Q: The target is RNA 2',3'-cyclic phosphodiesterase from a Nitrospirota bacterium.

Target sequence: MSGKGKEEKKEVKRLFFAVDLPGETLVRAGSLIDKFGISPAHVRFVHVNNLHISIKFLGDVGVKTIASLCEKAKEAVSGFGAIRLSIKGMGLFPNHTKPRIVWFGVGGETDKLARLESKLSKNIECLGFPADERPFTPHLTVGRVKSGSARGGLIRLVHNNRELKVGDAPVEVIHLYESRLGLYENRLGLCENRLGPGGAVYTKVESFPLSGAS

Starting minibinder: NAEKAIEAFLSYYRKALKAFGLSSEEAAEAFEKLREQFDKMYDEFDKEGEDEEIEMFVQAFMGVARKYEALKR

Modelled complex:
Amino acid sequence: MSGKGKEEKKEVKRLFFAVDLPGETLVRAGSLIDKFGISPAHVRFVHVNNLHISIKFLGDVGVKTIASLCEKAKEAVSGFGAIRLSIKGMGLFPNHTKPRIVWFGVGGETDKLARLESKLSKNIECLGFPADERPFTPHLTVGRVKSGSARGGLIRLVHNNRELKVGDAPVEVIHLYESRLGLYENRLGLCENRLGPGGAVYTKVESFPLSGAS
Amino acid sequence: NAEKAIEAFLSYYRKALKAFGLSSEEAAEAFEKLREQFDKMYDEFDKEGEDEEIEMFVQAFMGVARKYEALKR
């Protein structure tokens, strides 16, 4: 765990809310990423099993708060039907001069998703998670740039894929995920293997179906 | 730590939103300072493998970038 060792003052989990992609859209996204042919030394692409649209990161949450968190989240989503999204387009962030992130775009009912995020943020505020005024702009991160030598190829890919259609992404459930960074990071070498291309390990803590099934 | 980095970024974010209502020179300067702050924090979080913290910054900065581009027309 982050901060780890044997410290027992508070047991916490790193939690965030997110939505998954449908299987067919995941397969198509993975196939597209494989076809890019970019070395992992230049871009660390997100493993297909970790592709998701982040809704809200909570940070370290005390385990005694999780039950209340889930009740507030269930209440927040109970008024929403399915949200129709599409995954389309490709871009670099923050810019083409020094790109850091490769992303696929999210379209469709994004205003409705933003309203859901806002309701969720408001409902959990009383548990110690301040609602802030950050805009919510959904996107699908597919890779993290590791080398400036990837820049020319990435600009070309983005240009060629501006109108890319990856697939539909209906939102019928919101998930609460735990994120773990794996093993301890000192000089043992073995820790590097745990933090390799696979990235963080995500585990579903709870799921919150939309569409009134509460 | 991540919470202090997030609050620092949000301070620049709020300044940028306020500056967008002023002159185009003030808006451009504020946006560039926000980008510089993003770059510093990205390097810190990427080094420690804190991918979801990065996603939060990306969401916020994308929103501001969209507002800034709309101002430029």

A: All the structures and effects described here are computed predictions, judged at the binding interface, rather than measurements.

Q: The first trial pairs the binder mutations Gly49Thr and Glu53Asp. Loop residue Gly49 grazes target Leu181, while Glu53, in helix 3, forms a salt bridge with target Arg14 and rests on Phe57. What happens?

A: The calculation strongly disfavors the pair, so the starting design remains the reference, the best so far. No reliable binding pose emerges, leaving no contacts to show which mutation is responsible.

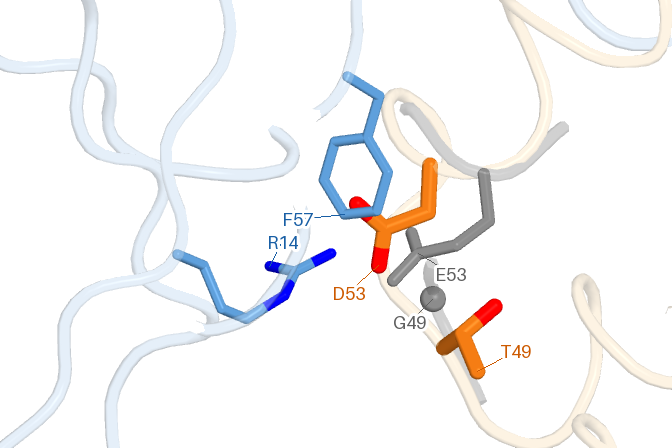
Glu53Asp and Gly49Thr are overlaid on the earlier pose near target Arg14 and Phe57, with old side chains gray, new ones orange and target residues blue. Dashes in these pictures mark polar contacts in a single prediction; the text follows the consensus of the predictions, so the two can differ.

Q: What about Glu53Gln with Val58Tyr? Val58, also in helix 3, sits against target Phe93 and His139.

A: This variant is predicted to bind far more weakly and cannot be placed reliably either. Glutamine removes the charge facing target Arg14, and tyrosine may be too bulky, but the effects cannot be separated.

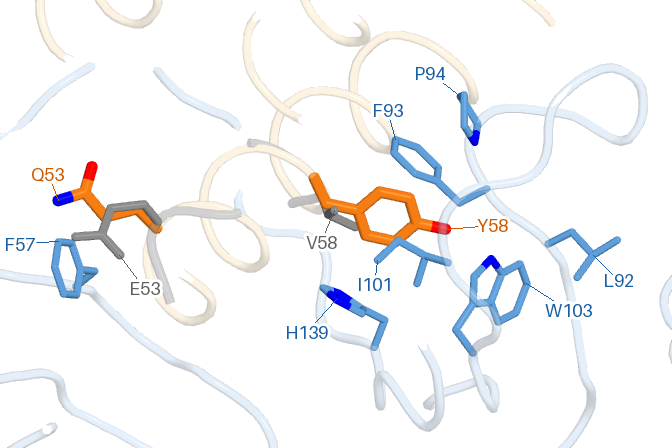
Val58Tyr and Glu53Gln are overlaid on the earlier pose near target Phe57, Phe93 and His139.

Q: And Glu52Tyr with Val58Thr? Glu52, in helix 3, lies against target Phe16 and Phe57 and hydrogen-bonds to target His52, Ser54 and Tyr202.

A: The pair is computed to be favorable and becomes the reference. Tyr52 contacts target Arg14, Leu15, Phe16, Phe57, Gly59 and Ser179, hydrogen-bonding to the backbone of Leu15 and Gly59. Thr58 meets target Ile101. A ring tipped with a hydroxyl plausibly suits these strands, covering their surface while reaching their backbone, though neither mutation is tested alone.

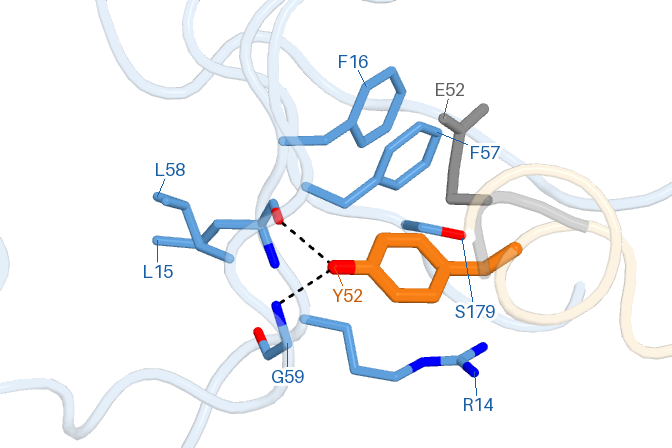
Glu52Tyr is shown among target Arg14, Leu15, Phe16, Phe57 and Gly59.

Q: Leu17, in binder helix 1, has no lasting contact with the target. How does Leu17Ile fare?

A: It is disfavored by the calculation. Ile17 makes no steady contact either, yet binder Asp51 loses its packing against target Arg144, and binder Glu55 its salt bridge to it. Isoleucine branches close to the backbone and may disturb how the helices fit together.

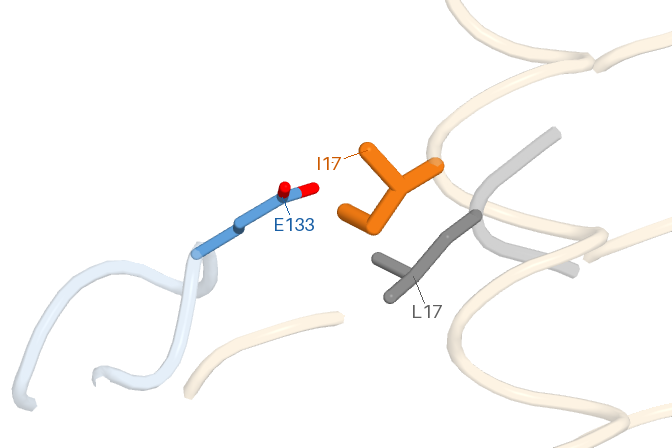
Leu17Ile is shown with target Glu133.

Q: The next trial combines Tyr52Trp, at the residue bonded to the target's backbone, with Arg66Asn. Arg66, in helix 3, leans on target Thr137. What is the result?

A: Binding is predicted to be weaker. Asn66 hydrogen-bonds to target Thr137, and Trp52 keeps most of the packing but loses both backbone bonds. That suggests the tyrosine hydroxyl matters, although Arg66Asn may share the cost.

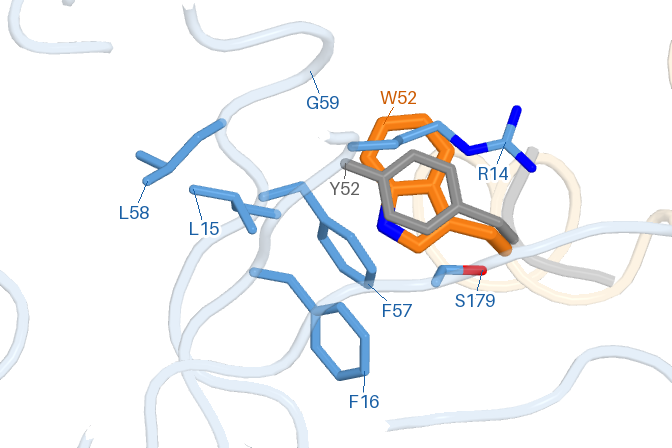
Tyr52Trp is shown among target Leu15, Phe16, Phe57 and Gly59.

Q: Tyr42, in helix 2, rests on target Arg100 and hydrogen-bonds to the backbone of target Arg100 and Val145. What does Tyr42Trp do?

A: It is computed to be unfavorable. Trp42 lies against target Arg100 and Ile101 but makes neither hydrogen bond. A larger ring apparently cannot replace a well-placed hydroxyl.

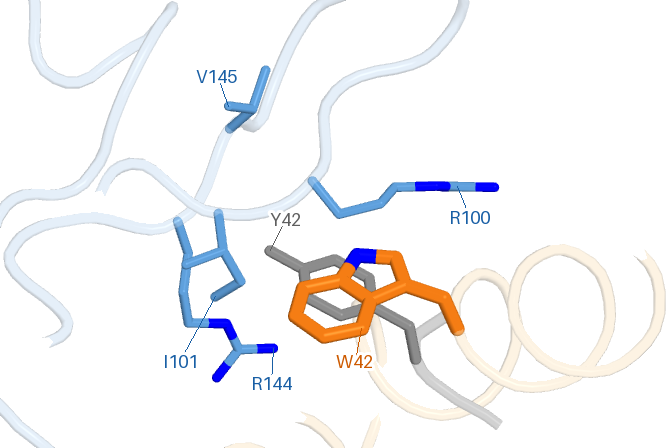
Tyr42Trp is shown with target Arg100, Ile101, Arg144 and Val145.

Q: Its neighbor Asp43 forms a salt bridge with target Arg100. How about Asp43Lys?

A: The calculation disfavors it. Lys43 puts a positive charge beside that arginine, probably turning attraction into repulsion.

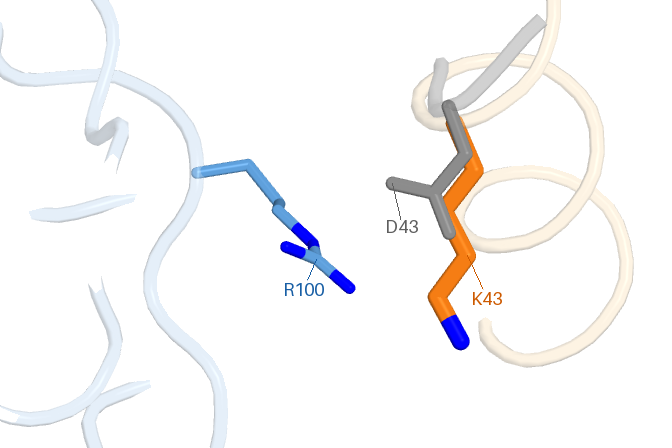
Asp43Lys is shown beside target Arg100.

Q: What comes of Gly49Val with Met62Phe? Gly49 skims target Leu181 and Leu195, and Met62, in helix 3, nestles against target Phe93, Trp103 and His139.

A: The variant is predicted to bind more weakly. Phe62 keeps those partners and adds target Thr137, while Val49 brushes target Arg144, which loses contacts with binder Asp51 and Glu55. Either a stiffer loop or the rigid ring could be unsettling helix 3.

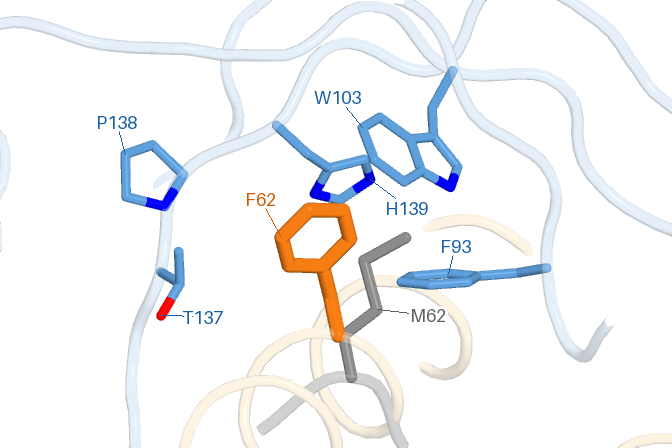
Met62Phe is shown among target Phe93, Trp103, Thr137 and His139.

Q: Arg35, in helix 2, touches target Pro94. What if Arg35His accompanies Tyr42Lys, at the tyrosine bridging two target backbone sites?

A: Together they are computed to be highly unfavorable. His35 still touches target Pro94 and Lys42 still touches target Arg100, but the backbone bonds vanish. Their loss, plus a positive charge near the arginine, is the likely explanation, though His35 may contribute.

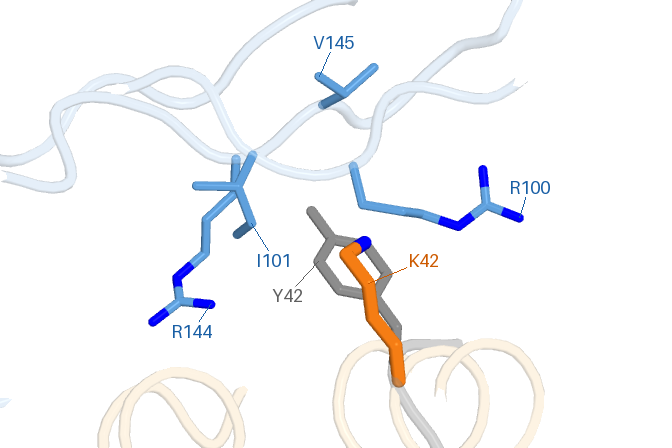
Tyr42Lys is shown with target Arg100, Ile101, Arg144 and Val145.

Q: Also in helix 2, Phe38 contacts target Pro94 and Arg100, and Asp46 forms salt bridges with target Arg44 and Lys146. How do Phe38Trp and Asp46Phe fare?

A: This design is predicted to bind more tightly and becomes the reference. Trp38 keeps both partners and adds target Phe93 and Ile101. Phe46 gives up the salt bridges to lie against target Arg44, Arg144, Val145 and Lys146. Arginine and lysine have long hydrocarbon stems that can support a ring, so broader packing at one or both positions may explain the gain. Binder Asp39 also acquires a salt bridge to target Lys98.

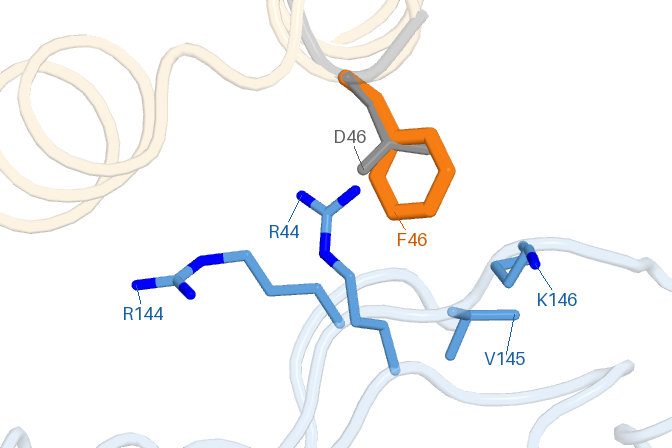
Asp46Phe is shown among target Arg44, Arg144, Val145 and Lys146.

Q: Loop residue Glu50 pairs with target Arg14 and touches Leu181, while Asp51, in helix 3, pairs with target Arg44 and Arg144. What about Glu50Gly with Asp51Ala?

A: They are strongly disfavored by the calculation. Gly50 has no steady contact, Ala51 hardly reaches target Arg144, and the binder shifts. One or both acids probably help hold it in place against the arginines.

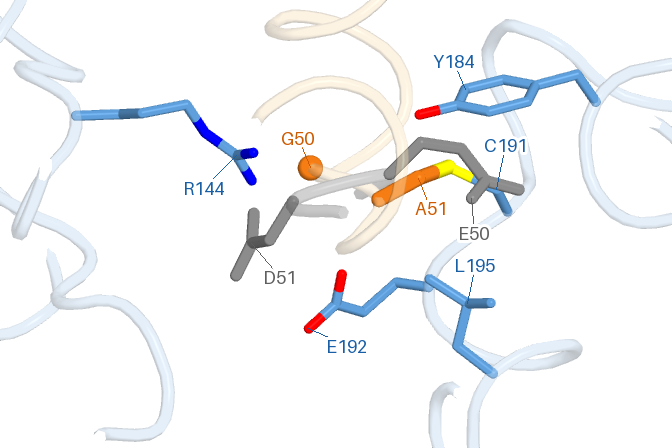
Asp51Ala and Glu50Gly are shown near target Arg144, Tyr184 and Leu195, with the old binder overlaid on the new pose.

Q: Asp39, in helix 2, now forms salt bridges with target Lys98 and Arg100. What does Asp39Tyr give?

A: Much weaker binding is predicted. Tyr39 lies against target Pro94, Lys98 and Arg100 and hydrogen-bonds to target Asn95 and the Lys98 backbone. These new contacts seem a poor exchange for a negative charge between two positive ones.

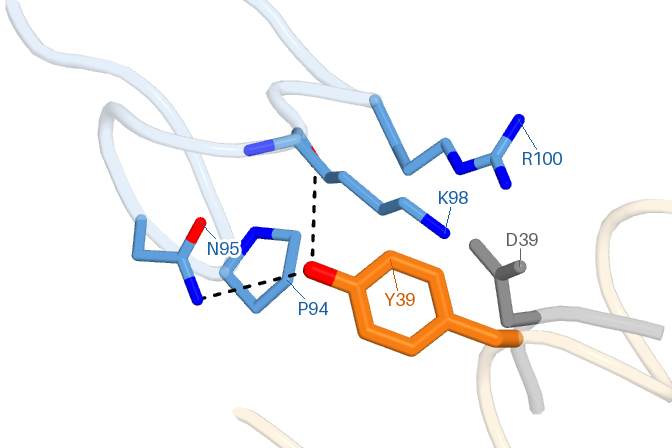
Asp39Tyr is shown with target Pro94, Asn95, Lys98 and Arg100.

Q: And Asp39Phe with Asp51Asn, changing two of those salt-bridging aspartates together?

A: That is computed to be very unfavorable, and the pose moves. Phe39 rests on target Pro94 and Arg100, while Asn51 hydrogen-bonds to target Arg44 and Arg144. Neutral contacts appear unable to replace the charge pairs, though each mutation's share is unknown.

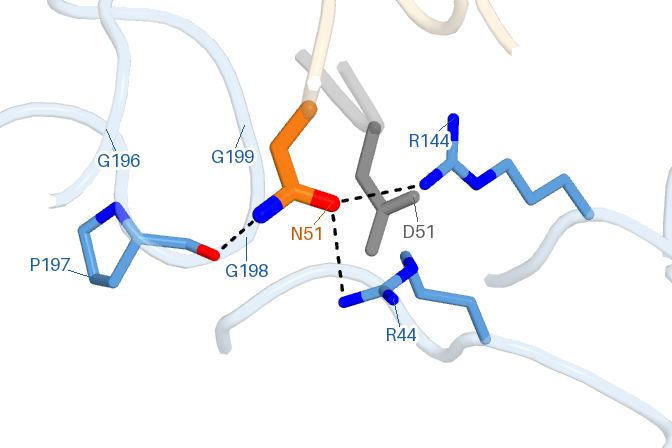
Asp51Asn is shown near target Arg44 and Arg144, with the old binder overlaid on the new pose.

Q: Phe46 covers the patch around target Arg144, and Tyr52 the strands around target Phe16. What happens with Phe46Leu and Tyr52Ile?

A: The calculation disfavors the pair. Leu46 retains only target Lys146, and Ile52 loses target Leu15 and Gly59, backbone bonds included. The smaller side chains presumably lack the reach of the rings.

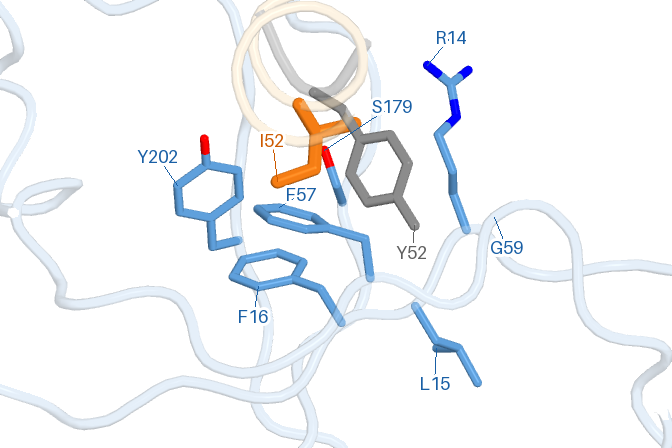
Tyr52Ile is shown among target Leu15, Phe16, Phe57 and Gly59.

Q: Glu48, at the end of helix 2, has no steady partner on the target. How does Glu48Gly do?

A: It is favored by the calculation and joins the reference. Gly48 has no steady partner either, although binder Phe61 regains a contact with target Pro94. The contacts offer no clear explanation; glycine may ease the turn toward helix 3.

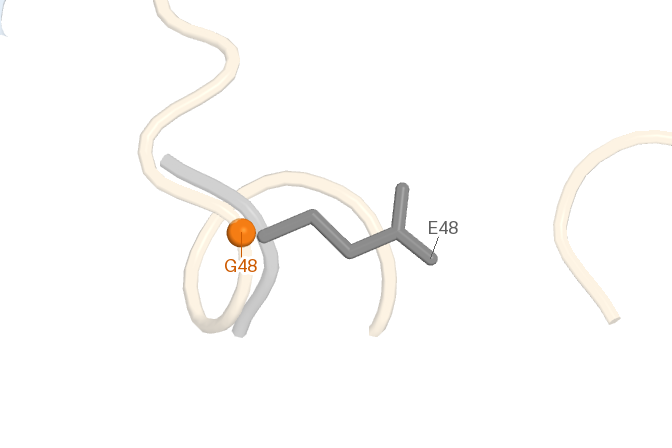
Glu48Gly is shown, with no target residue near enough to draw.

Q: Tyr42 still bonds to the backbone of target Arg100 and Val145. What about Tyr42Phe?

A: It is predicted to bind far more weakly. Phe42 loses both bonds and only grazes target Arg100, and binder Phe46 loses target Val145. Since only the hydroxyl is removed, this is the clearest sign that it anchors the region, consistent with the tryptophan and lysine variants.

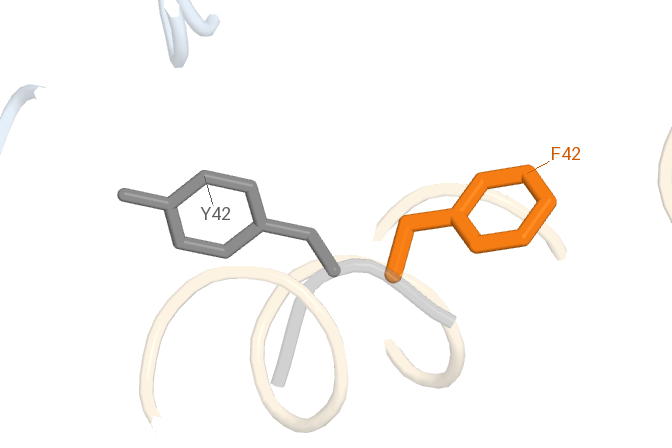
Tyr42Phe is shown with the old binder overlaid on the new pose and no target residue near enough to draw.

Q: How does Asp39Tyr fare in the reference carrying Gly48, where Asp39 still pairs with target Lys98 and Arg100?

A: It is again computed to be unfavorable, though less severely. Tyr39 makes the same contacts as before and forfeits the same salt bridges, supporting a preference for negative charge here.

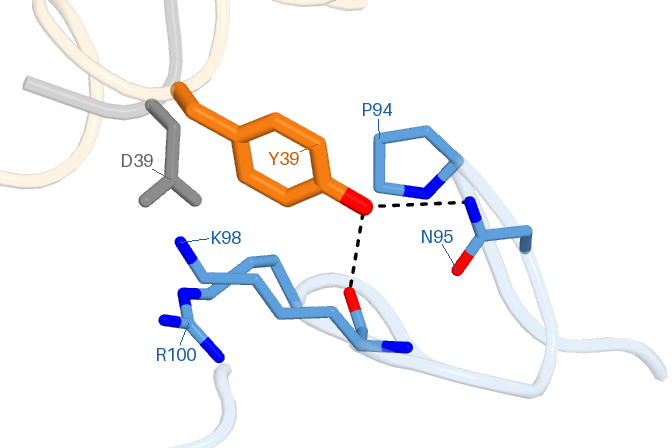
Asp39Tyr is shown beside target Pro94, Asn95, Lys98 and Arg100.

Q: In helix 3, Thr58 now rests on target Phe93, and Gly63 lightly touches target Arg134 and Pro135. What do Thr58Trp and Gly63Ala do?

A: The calculation strongly disfavors them and finds no dependable pose. As with tyrosine, a large ring at binder position 58 may crowd the interface, but both trials include a second mutation, and the alanine could also lack room.

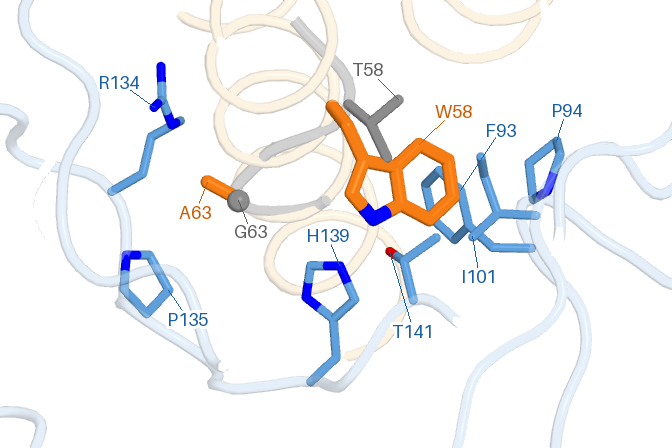
Thr58Trp and Gly63Ala are overlaid on the earlier pose near target Phe93, Arg134, Pro135 and His139.

Q: Which design is best overall?

A: The reference carrying Phe38Trp, Asp46Phe, Glu48Gly, Glu52Tyr and Val58Thr, which is predicted to bind far more tightly than the start.

Final sequence: NAEKAIEAFLSYYRKALKAFGLSSEEAAEAFEKLREQWDKMYDEFFKGGEDYEIEMFTQAFMGVARKYEALKR

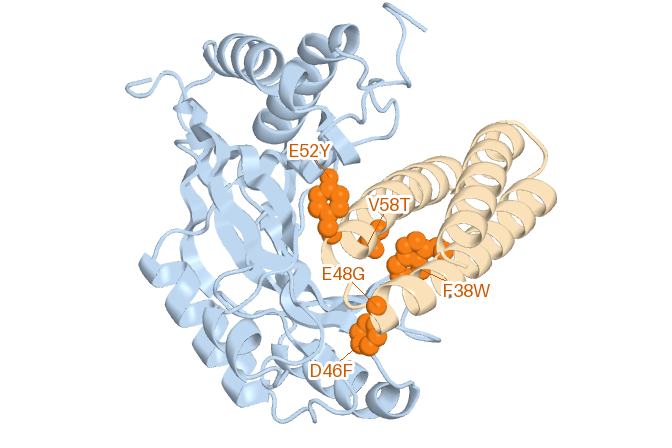
The final complex is shown with the target pale blue, the binder pale orange and side chains that differ from the start as orange spheres.

Q: What does this target want from a binder?

A: The predictions favor tyrosines at binder positions 42 and 52, where hydroxyls can reach the target's backbone, with the firmest evidence at 42. They also favor acids facing the target's positive charges: Asp39 and Asp43 toward the Lys98 and Arg100 patch, Asp51 toward Arg44 and Arg144, and Glu50 and Glu53 toward Arg14. Of those acids, only Asp39 and Asp43 are tested singly.

Broad aromatic packing from binder Trp38 and Phe46 is favored as a pair, while binder Phe61 and Met62 cover target Phe93. Glycine suits binder position 48, and a small side chain appears to suit 58.

The predictions argue against removing the tyrosine hydroxyls, neutralizing the paired acids or placing positive charge near target Arg100, and, less certainly, against enlarging binder Gly49 or putting a big ring at position 58.